The target was a fungal eukaryotic translation initiation factor 5A, with this sequence: MSDHEEDQHQVEAQGSSGASLTFPMQCSGLRKNGHVVIKGRPCKIVDMSTSKTGKHGHAKVHLVAIDIFTGKKLEDISPSTHNMDVPNVKRTEYTLMDIDDDFLNLLNADGTPKDDVKVPEGEIGAQIKKEFAEGKELTITVVAAMGEEQAIAVRAVSGN

The starting design was a 93-residue minibinder: RRRRVRRTFRRFLRRIRRFYRRLKRIQKRGGRKISRRRRRRLRREFFKIQRTFLKLFRQTRNDPKLRRILQLANLMLESVEEFLLKVLARSSQ

Co-folded model of the target and the binder:
Amino acid sequence: MSDHEEDQHQVEAQGSSGASLTFPMQCSGLRKNGHVVIKGRPCKIVDMSTSKTGKHGHAKVHLVAIDIFTGKKLEDISPSTHNMDVPNVKRTEYTLMDIDDDFLNLLNADGTPKDDVKVPEGEIGAQIKKEFAEGKELTITVVAAMGEEQAIAVRAVSGN
Amino acid sequence: RRRRVRRTFRRFLRRIRRFYRRLKRIQKRGGRKISRRRRRRLRREFFKIQRTFLKLFRQTRNDPKLRRILQLANLMLESVEEFLLKVLARSSQ
């Protein structure tokens, strides 16, 4: 009855002219510390468990994951053969040029300005503000997924 | 003196960022030609930003701490100029 969901294995983005924000993967292909979309959110998988149910041999996967931007825990249970959306998660380092009105003025690798990332809340944001005020040259790590971005790390470039 | 240079540098960054955003908006509008008047105005505005940078660079030639950040700002200026030229080339025939 439900075992004939083969159409879910189709690549939905094949032939697309635009950049894809996600790609499909069978639930059985997901791994701890990998990523998955749950309830429209890009999440990092922190725990996985599998249980077998019934004589049809279908395994169910229980996913426990953390929203990579909000830090909130999300859970999902899905058949192991179901296609899940996996977000394309990109980490990029930028040089900090200035802090202006709670935004980070960053330098892209190609030299163009990037000014649409807020100073993050919490300890990282405080560290960025403190070390920038001290005159240090700072490298900011920004994570991007599904149209959102957040600064997640800072390091001082070695030297004086 | 250092506060004056810092304030001027921040103003320069605001101007070049604003100019770059304008160029991106023009680029996104696609195949519409840009008038000769608009092209001259864009070039003139970029030259003003460039001149502001040159004044900053001269004022800071004896301060090695500011030299590095100004080198990075010059890279930004060159990169925005390259983008400007691409925008202008799309509209010229």

The site on the target combined acidic residues, including Asp98, Asp100 and Asp115, with a nonpolar patch formed by Met97, Leu107 and Pro113. The binder met it with helices 1 and 3. Every structure and binding effect we will look at was computed, not measured.

## Variant 1

We began with p.Leu13Val+p.Arg17Val in helix 1. Binder Leu13 lay against target Met97 and Asp98, while Arg17 formed salt bridges with target Asp100 and Asp115 and contacted Asn105 and Pro113. Once this variant was adopted, the binder was predicted to bind more tightly, and it became the parent sequence.

Both valines kept the packing contacts, though the Arg17 salt bridges vanished. Binder Arg6 now reached target Gly135, and Arg10 settled against target Asp98 and Phe132. Shorter side chains may have let the helix seat better.

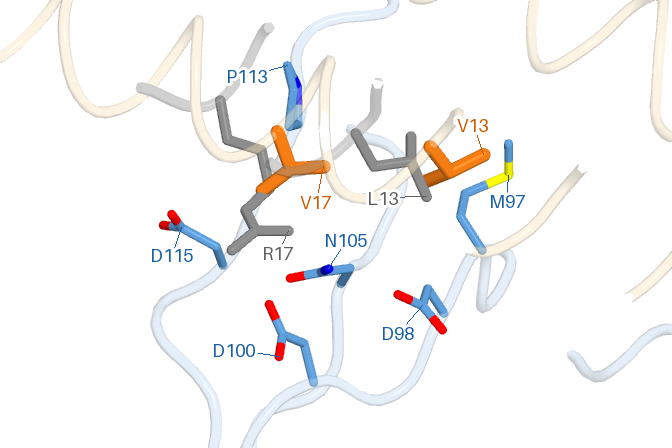
The p.Leu13Val+p.Arg17Val substitutions near target Met97, Asp98, Pro113 and Asp115, with old side chains gray, new ones orange and target residues blue. The close-ups each come from a single predicted structure, whose polar contacts are dashed; the text goes by what most predictions agree on, which may be fewer bonds.

## Variant 2

Next came p.Tyr20Ser+p.Ser79Val. Binder Tyr20 rested on target Thr112 and Pro113; Ser79, in helix 3, hydrogen-bonded to the target's Asp110 backbone and contacted Gly111 and Thr112. The variant's predicted affinity decreased sharply.

Ser20 only grazed the proline, and Val79 kept just the glycine contact. Losing the ring, crowding the target loop, or both could explain this.

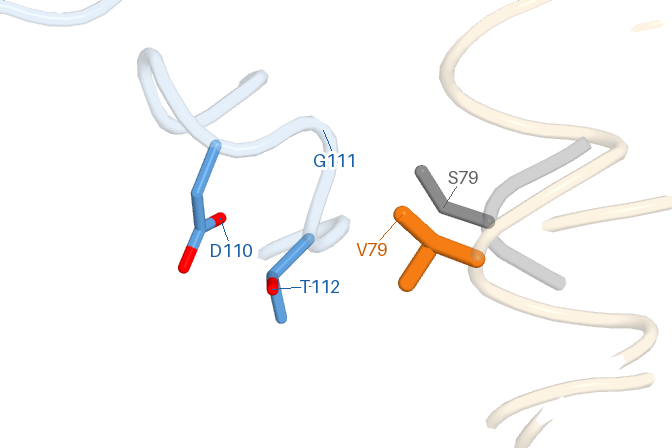
The p.Ser79Val substitution beside target Asp110, Gly111 and Thr112.

## Variant 3

In p.Arg3Ala+p.Gln50Arg, neither original residue, in helices 1 and 2 respectively, had a lasting target contact. For this variant, the modelled interface bound about the same, so the parent stayed.

The replacements made no steady contact either, which probably explains the indifference.

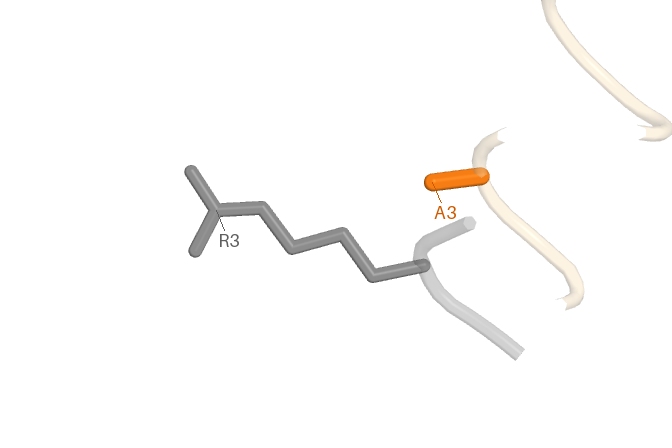
The p.Arg3Ala substitution, with no target residue close enough to draw.

## Variant 4

With p.Ala73Leu+p.Leu75Phe, we moved to helix 3, where binder Ala73 brushed target Met97 and Leu75 sat on target Gly111. The binder was then predicted to bind more tightly, and both substitutions entered the parent sequence.

Leu73 packed against the methionine, and Phe75 spread across target Ala109, Asp110 and Gly111. Glycine leaves backbone exposed, which suits a flat ring. Added nonpolar coverage from either substitution plausibly helped, even though binder Arg18 lost a salt bridge to target Asp100.

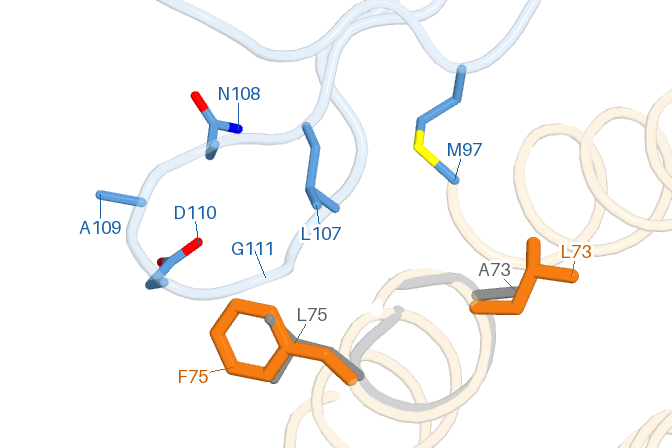
The p.Ala73Leu+p.Leu75Phe substitutions near target Met97, Ala109, Asp110 and Gly111.

## Variant 5

Then came p.Arg10Gln+p.Phe75Ile+p.Ser79Glu. Binder Arg10 paired with target Asp98, hydrogen-bonded to the Ile99 backbone and leaned on Phe132; binder Phe75 and Ser79 lay along the target's Asp110–Gly111 stretch. Computed affinity fell steeply.

Gln10 retained only the Phe132 contact, Ile75 scarcely reached Gly111, and Glu79 lacked the serine's hydrogen bond. Removing a positive charge and adding a negative one probably suited this acidic surface poorly.

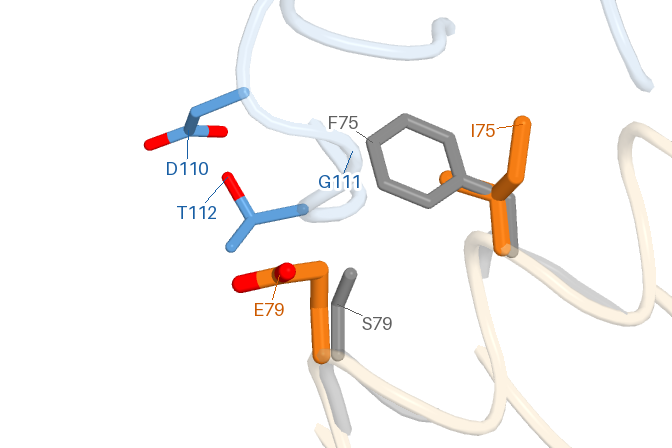
The p.Phe75Ile+p.Ser79Glu substitutions near target Asp110, Gly111 and Thr112, with the old binder laid onto the new pose.

## Variant 6

The p.Arg6Gln+p.Tyr20Leu variant replaced binder Arg6, which touched target Gly135, and Tyr20, which covered target Thr112 and Pro113. Its interface was predicted to bind far worse.

Gln6 hardly met the glycine. Leu20 held the proline but not the threonine, and binder Val17 slipped off target Asn105 and Pro113. Nonpolar character alone may not replace a broad ring.

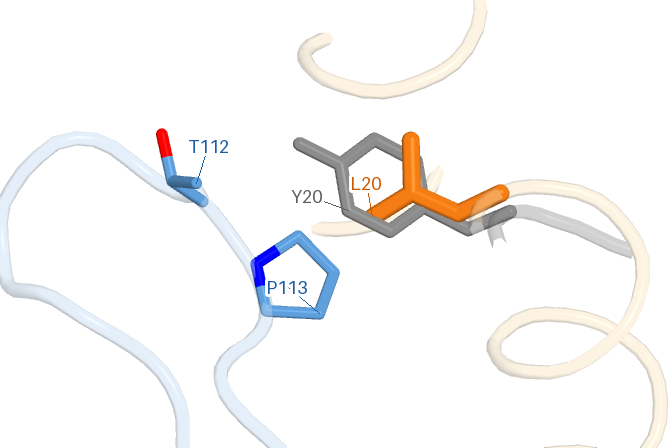
The p.Tyr20Leu substitution beside target Thr112 and Pro113.

## Variant 7

In p.Arg21Glu+p.Leu72Phe, binder Arg21 had been salt-bridged to target Asp115, and Leu72 had nestled against target Met97 and Leu107. With these substitutions, the binder was expected to bind much more loosely.

No reliable bound arrangement emerged, leaving no new contacts to read. Glutamate might repel the aspartate, and phenylalanine might overfill the leucine's space.

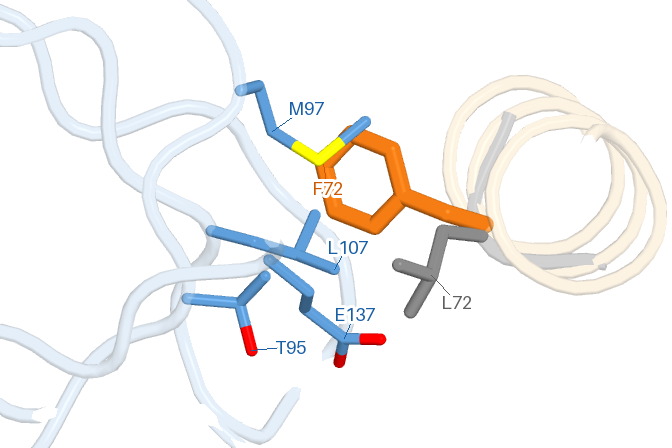
The p.Leu72Phe substitution near target Met97 and Leu107, with the variant laid onto the parent's pose.

## Variant 8

The p.Tyr20Ile+p.Leu72Phe+p.Phe75Trp variant altered three packing residues: binder Tyr20 on target Thr112 and Pro113, Leu72 on target Met97 and Leu107, and Phe75 on the target's Ala109–Gly111 stretch. Predicted affinity dropped greatly.

The binder's placement was again uncertain. All three positions stayed hydrophobic, suggesting that shape mattered, though we could not tell where.

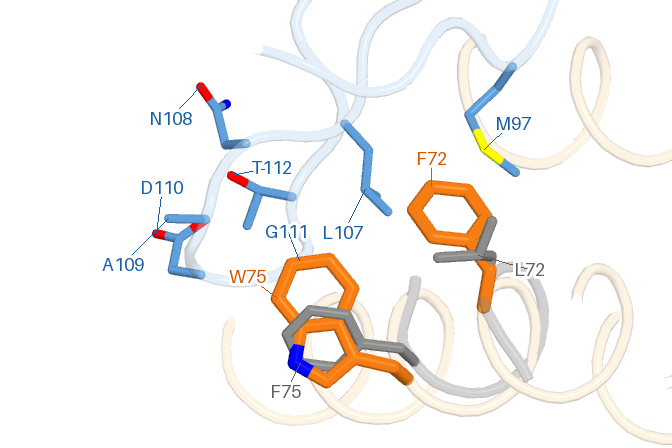
The p.Leu72Phe+p.Phe75Trp substitutions near target Met97, Leu107 and Gly111, with the variant laid onto the parent's pose.

## Variant 9

Now consider p.Arg10Asn+p.Leu72Ala+p.Phe75Arg. Binder Arg10 engaged target Asp98, Ile99 and Phe132, Leu72 spanned target Met97 and Leu107, and Phe75 covered target Ala109 through Gly111. The modelled interface bound much worse.

Asn10 kept only Phe132, and Ala72 only Met97. Arg75 hydrogen-bonded to the target's Ala109 backbone, apparently too little to offset the lost packing and charge pairing.

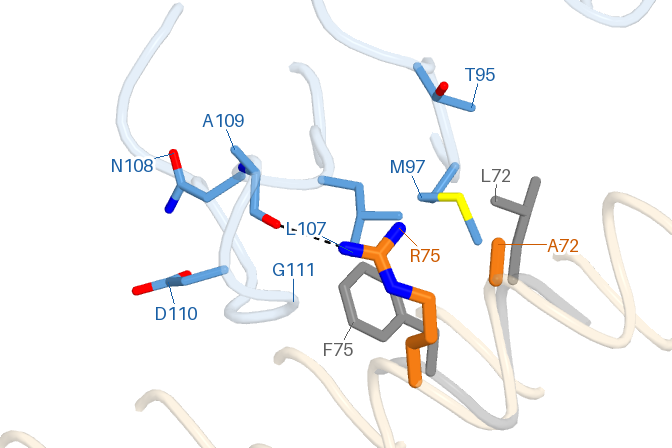
The p.Leu72Ala+p.Phe75Arg substitutions near target Met97, Leu107 and Ala109.

## Variant 10

In p.Val13Gly+p.Arg14His+p.Phe75Tyr, binder Val13 had touched target Met97 and Asp98, and Phe75 the target's Ala109–Gly111 stretch. Binder Arg14 had bridged target Asp98 and Asp100 and hydrogen-bonded to the Ile99 backbone. Once these were swapped, the binder was predicted to hold far more loosely.

The complex could not be modelled with confidence. Glycine can destabilize helices and histidine is mostly uncharged, so the tyrosine need not have been responsible.

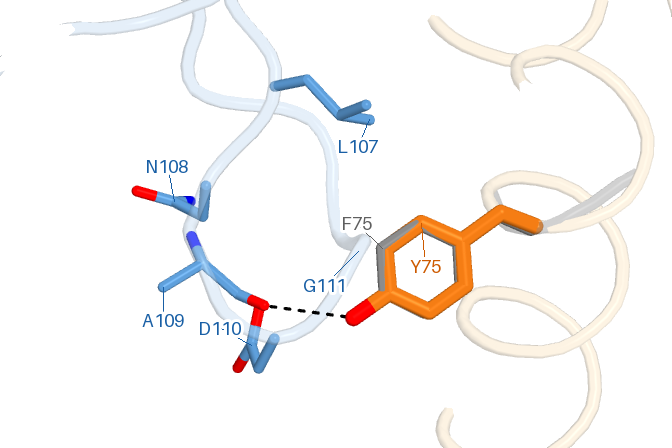
The p.Phe75Tyr substitution beside target Ala109, Asp110 and Gly111.

## Variant 11

The p.Tyr20Val+p.Arg21Val variant changed neighbors in helix 1: binder Tyr20 over target Thr112 and Pro113, and Arg21 paired with target Asp115. Its computed affinity decreased markedly.

No dependable binding geometry was found. Valine offers neither a ring nor a charge, so this part of the helix probably lost its grip.

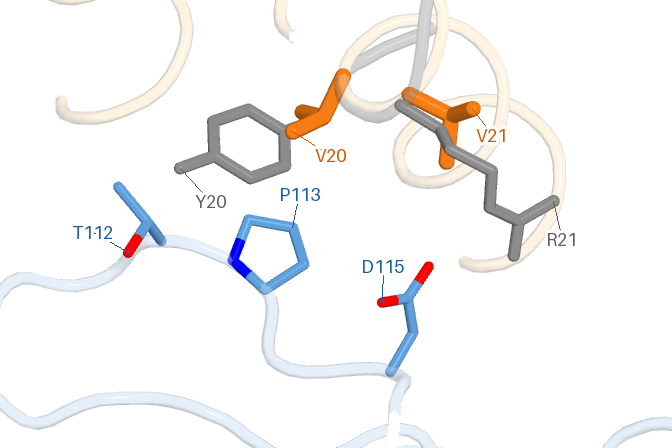
The p.Tyr20Val+p.Arg21Val substitutions near target Thr112, Pro113 and Asp115, with the variant laid onto the parent's pose.

## Variant 12

For p.Arg38Leu+p.Leu54Arg+p.Lys65Gln, the original residues, two in helix 2 and one in helix 3, had no consistent target partner. The interface was predicted to bind essentially no differently, and the parent was retained.

The new residues also stayed off the interface, where their chemistry seemingly mattered little.

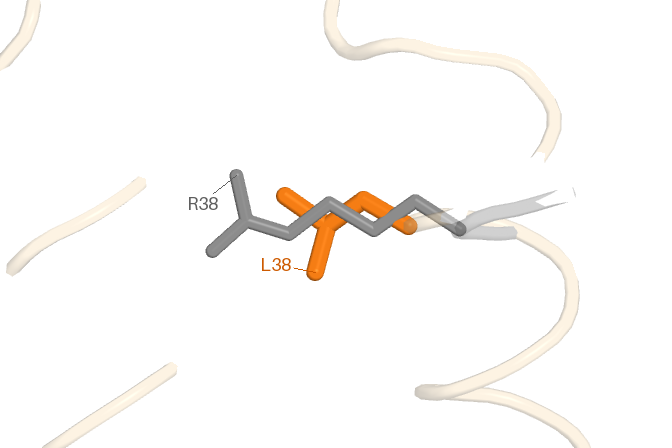
The p.Arg38Leu substitution, with no target residue near enough to show.

## Variant 13

We returned to helix 1 with p.Arg6Pro+p.Arg10Ile. Binder Arg6 met target Gly135, and Arg10 met target Asp98, Ile99 and Phe132. With this variant in place, the binder was expected to bind more loosely.

Pro6 made no stable contact. Ile10 still packed on Phe132 but could supply neither salt bridge nor hydrogen bond. Those losses, or proline's disturbance of the helix, could account for the decline.

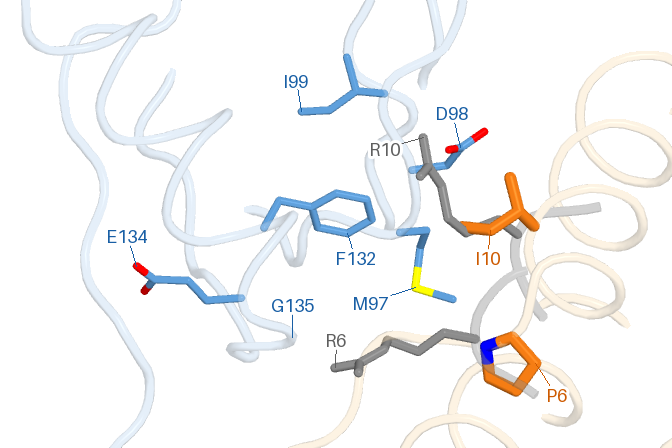
The p.Arg6Pro+p.Arg10Ile substitutions near target Asp98, Ile99, Phe132 and Gly135.

## Variant 14

In p.Val17Ser+p.Phe75Glu, binder Val17 had packed against target Asn105, Pro113 and Asp115, and Phe75 against target Ala109 through Gly111. Predicted affinity went down substantially.

Ser17 only skimmed the valine's partners, and Glu75 just brushed the glycine. Both gave up nonpolar surface, and the glutamate may also have been repelled by target Asp110.

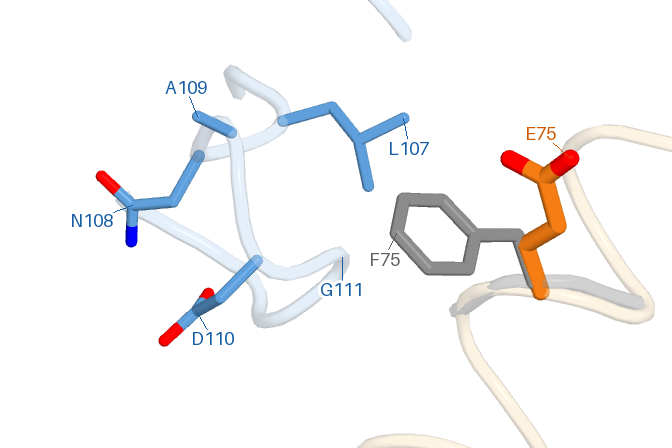
The p.Phe75Glu substitution beside target Ala109, Asp110 and Gly111.

## Variant 15

Next was p.Arg14Lys+p.Val17His+p.Phe75Gln. Binder Arg14 engaged target Asp98, Ile99 and Asp100, Val17 sat by target Asn105, Pro113 and Asp115, and Phe75 lay over target Ala109 through Gly111. The computed interface bound far worse.

Lys14 kept the Asp98 salt bridge but lost the Asp100 bridge and backbone hydrogen bond; arginine's broader head can serve several partners at once. His17 preserved the valine's contacts, while Gln75 traded some packing for a hydrogen bond to the target's Ala109 backbone. The changes at 14 and 75 seemed the likelier causes.

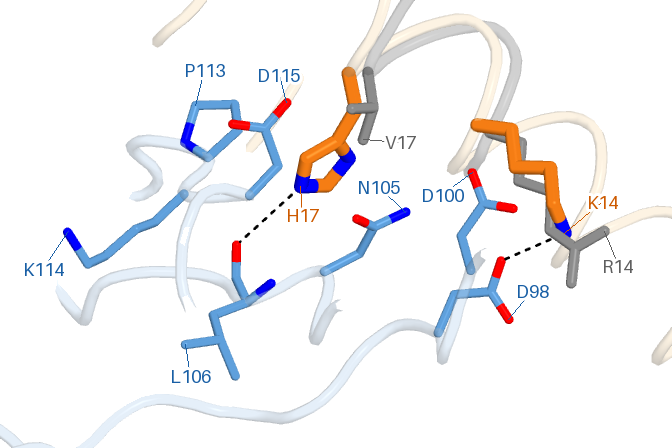
The p.Arg14Lys+p.Val17His substitutions near target Asp98, Asp100, Asn105 and Pro113.

## Variant 16

The p.Arg6Met+p.Arg21Glu variant replaced binder Arg6, against target Gly135, and Arg21, paired with target Asp115. The binder was then predicted to bind much more loosely.

Its position on the target was unresolved. Both variants carrying Glu21 behaved this way, consistent with repulsion from Asp115, although neither isolated that substitution.

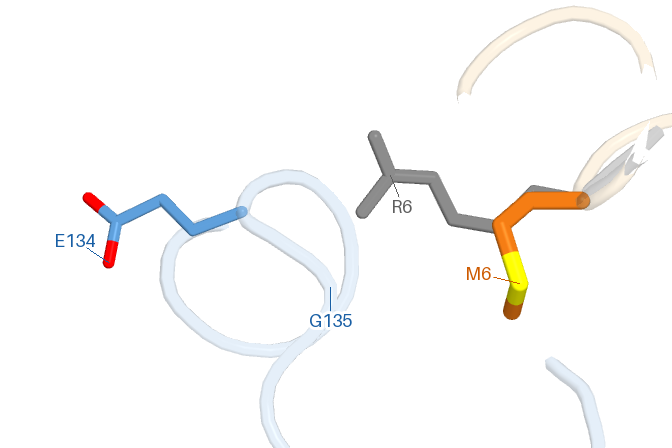
The p.Arg6Met substitution near target Glu134 and Gly135, with the variant laid onto the parent's pose.

## Variant 17

In p.Lys24Arg+p.Ile69Gln+p.Ser79Gly, binder Lys24 had paired with target Asp115, and Ile69 had grazed target Met97. Binder Ser79 had hydrogen-bonded to the target's Asp110 backbone and touched Gly111 and Thr112. Predicted affinity increased, and all three substitutions were carried forward.

Arg24 kept the salt bridge, Gln69 lightly touched target Gly135, and Gly79 made only glancing contacts. Binder Leu72 gained target Thr95 and Phe75 gained target Leu107, while binder Leu73 left target Met97. Removing the serine side chain may have let helix 3 resettle, but no single substitution could be credited.

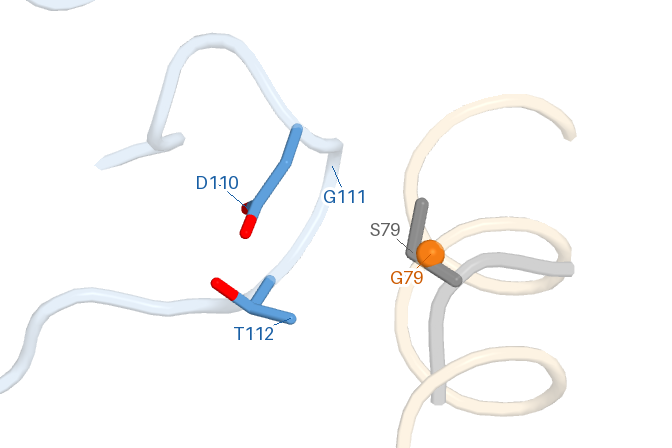
The p.Ser79Gly substitution beside target Asp110, Gly111 and Thr112.

## The resulting design and its target

The best design overall combined variants 1, 4 and 17: RRRRVRRTFRRFVRRIVRFYRRLRRIQKRGGRKISRRRRRRLRREFFKIQRTFLKLFRQTRNDPKLRRQLQLLNFMLEGVEEFLLKVLARSSQ

It had a confidently modelled interface and was predicted to bind far better than the starting design.

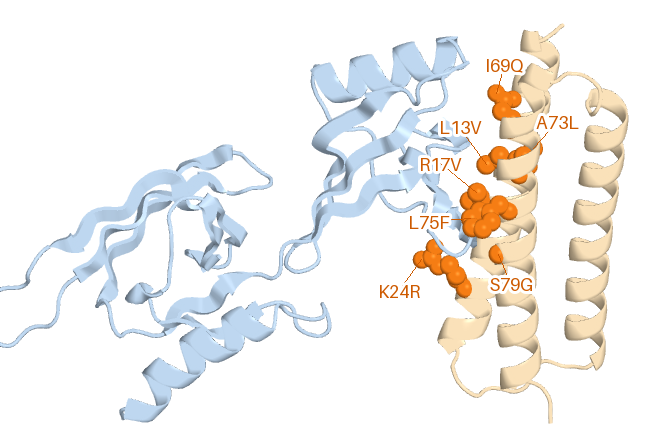
The whole final complex, with the target pale blue, the binder pale orange and side chains differing from the start as orange spheres.

So what did this target want? Because substitutions always came in groups, each preference is an inference. Along helix 1, the predictions favored arginine at binder positions 10 and 14, facing target Asp98, Asp100 and the Ile99 backbone, and at 21 and 24, facing target Asp115. Binder Arg6 and Arg68 held the edge, near target Gly135 and Glu137 respectively. Between the charges, compact valines suited binder positions 13 and 17, with tyrosine at 20 covering target Thr112 and Pro113.

Along helix 3, the predictions favored nonpolar packing: binder Leu72 and Met76 on target Met97, Met76 and Val80 on target Pro113, and Phe75 across target Leu107 and the Ala109–Gly111 stretch. Binder position 79 seemed to need a small residue more than a hydrogen bond.

The predictions disfavored glutamate facing the target's aspartates, removing the arginines at binder positions 10, 14 or 21, resizing Leu72, and giving up the rings at 20 and 75. The substitutions tried away from the interface made little predicted difference.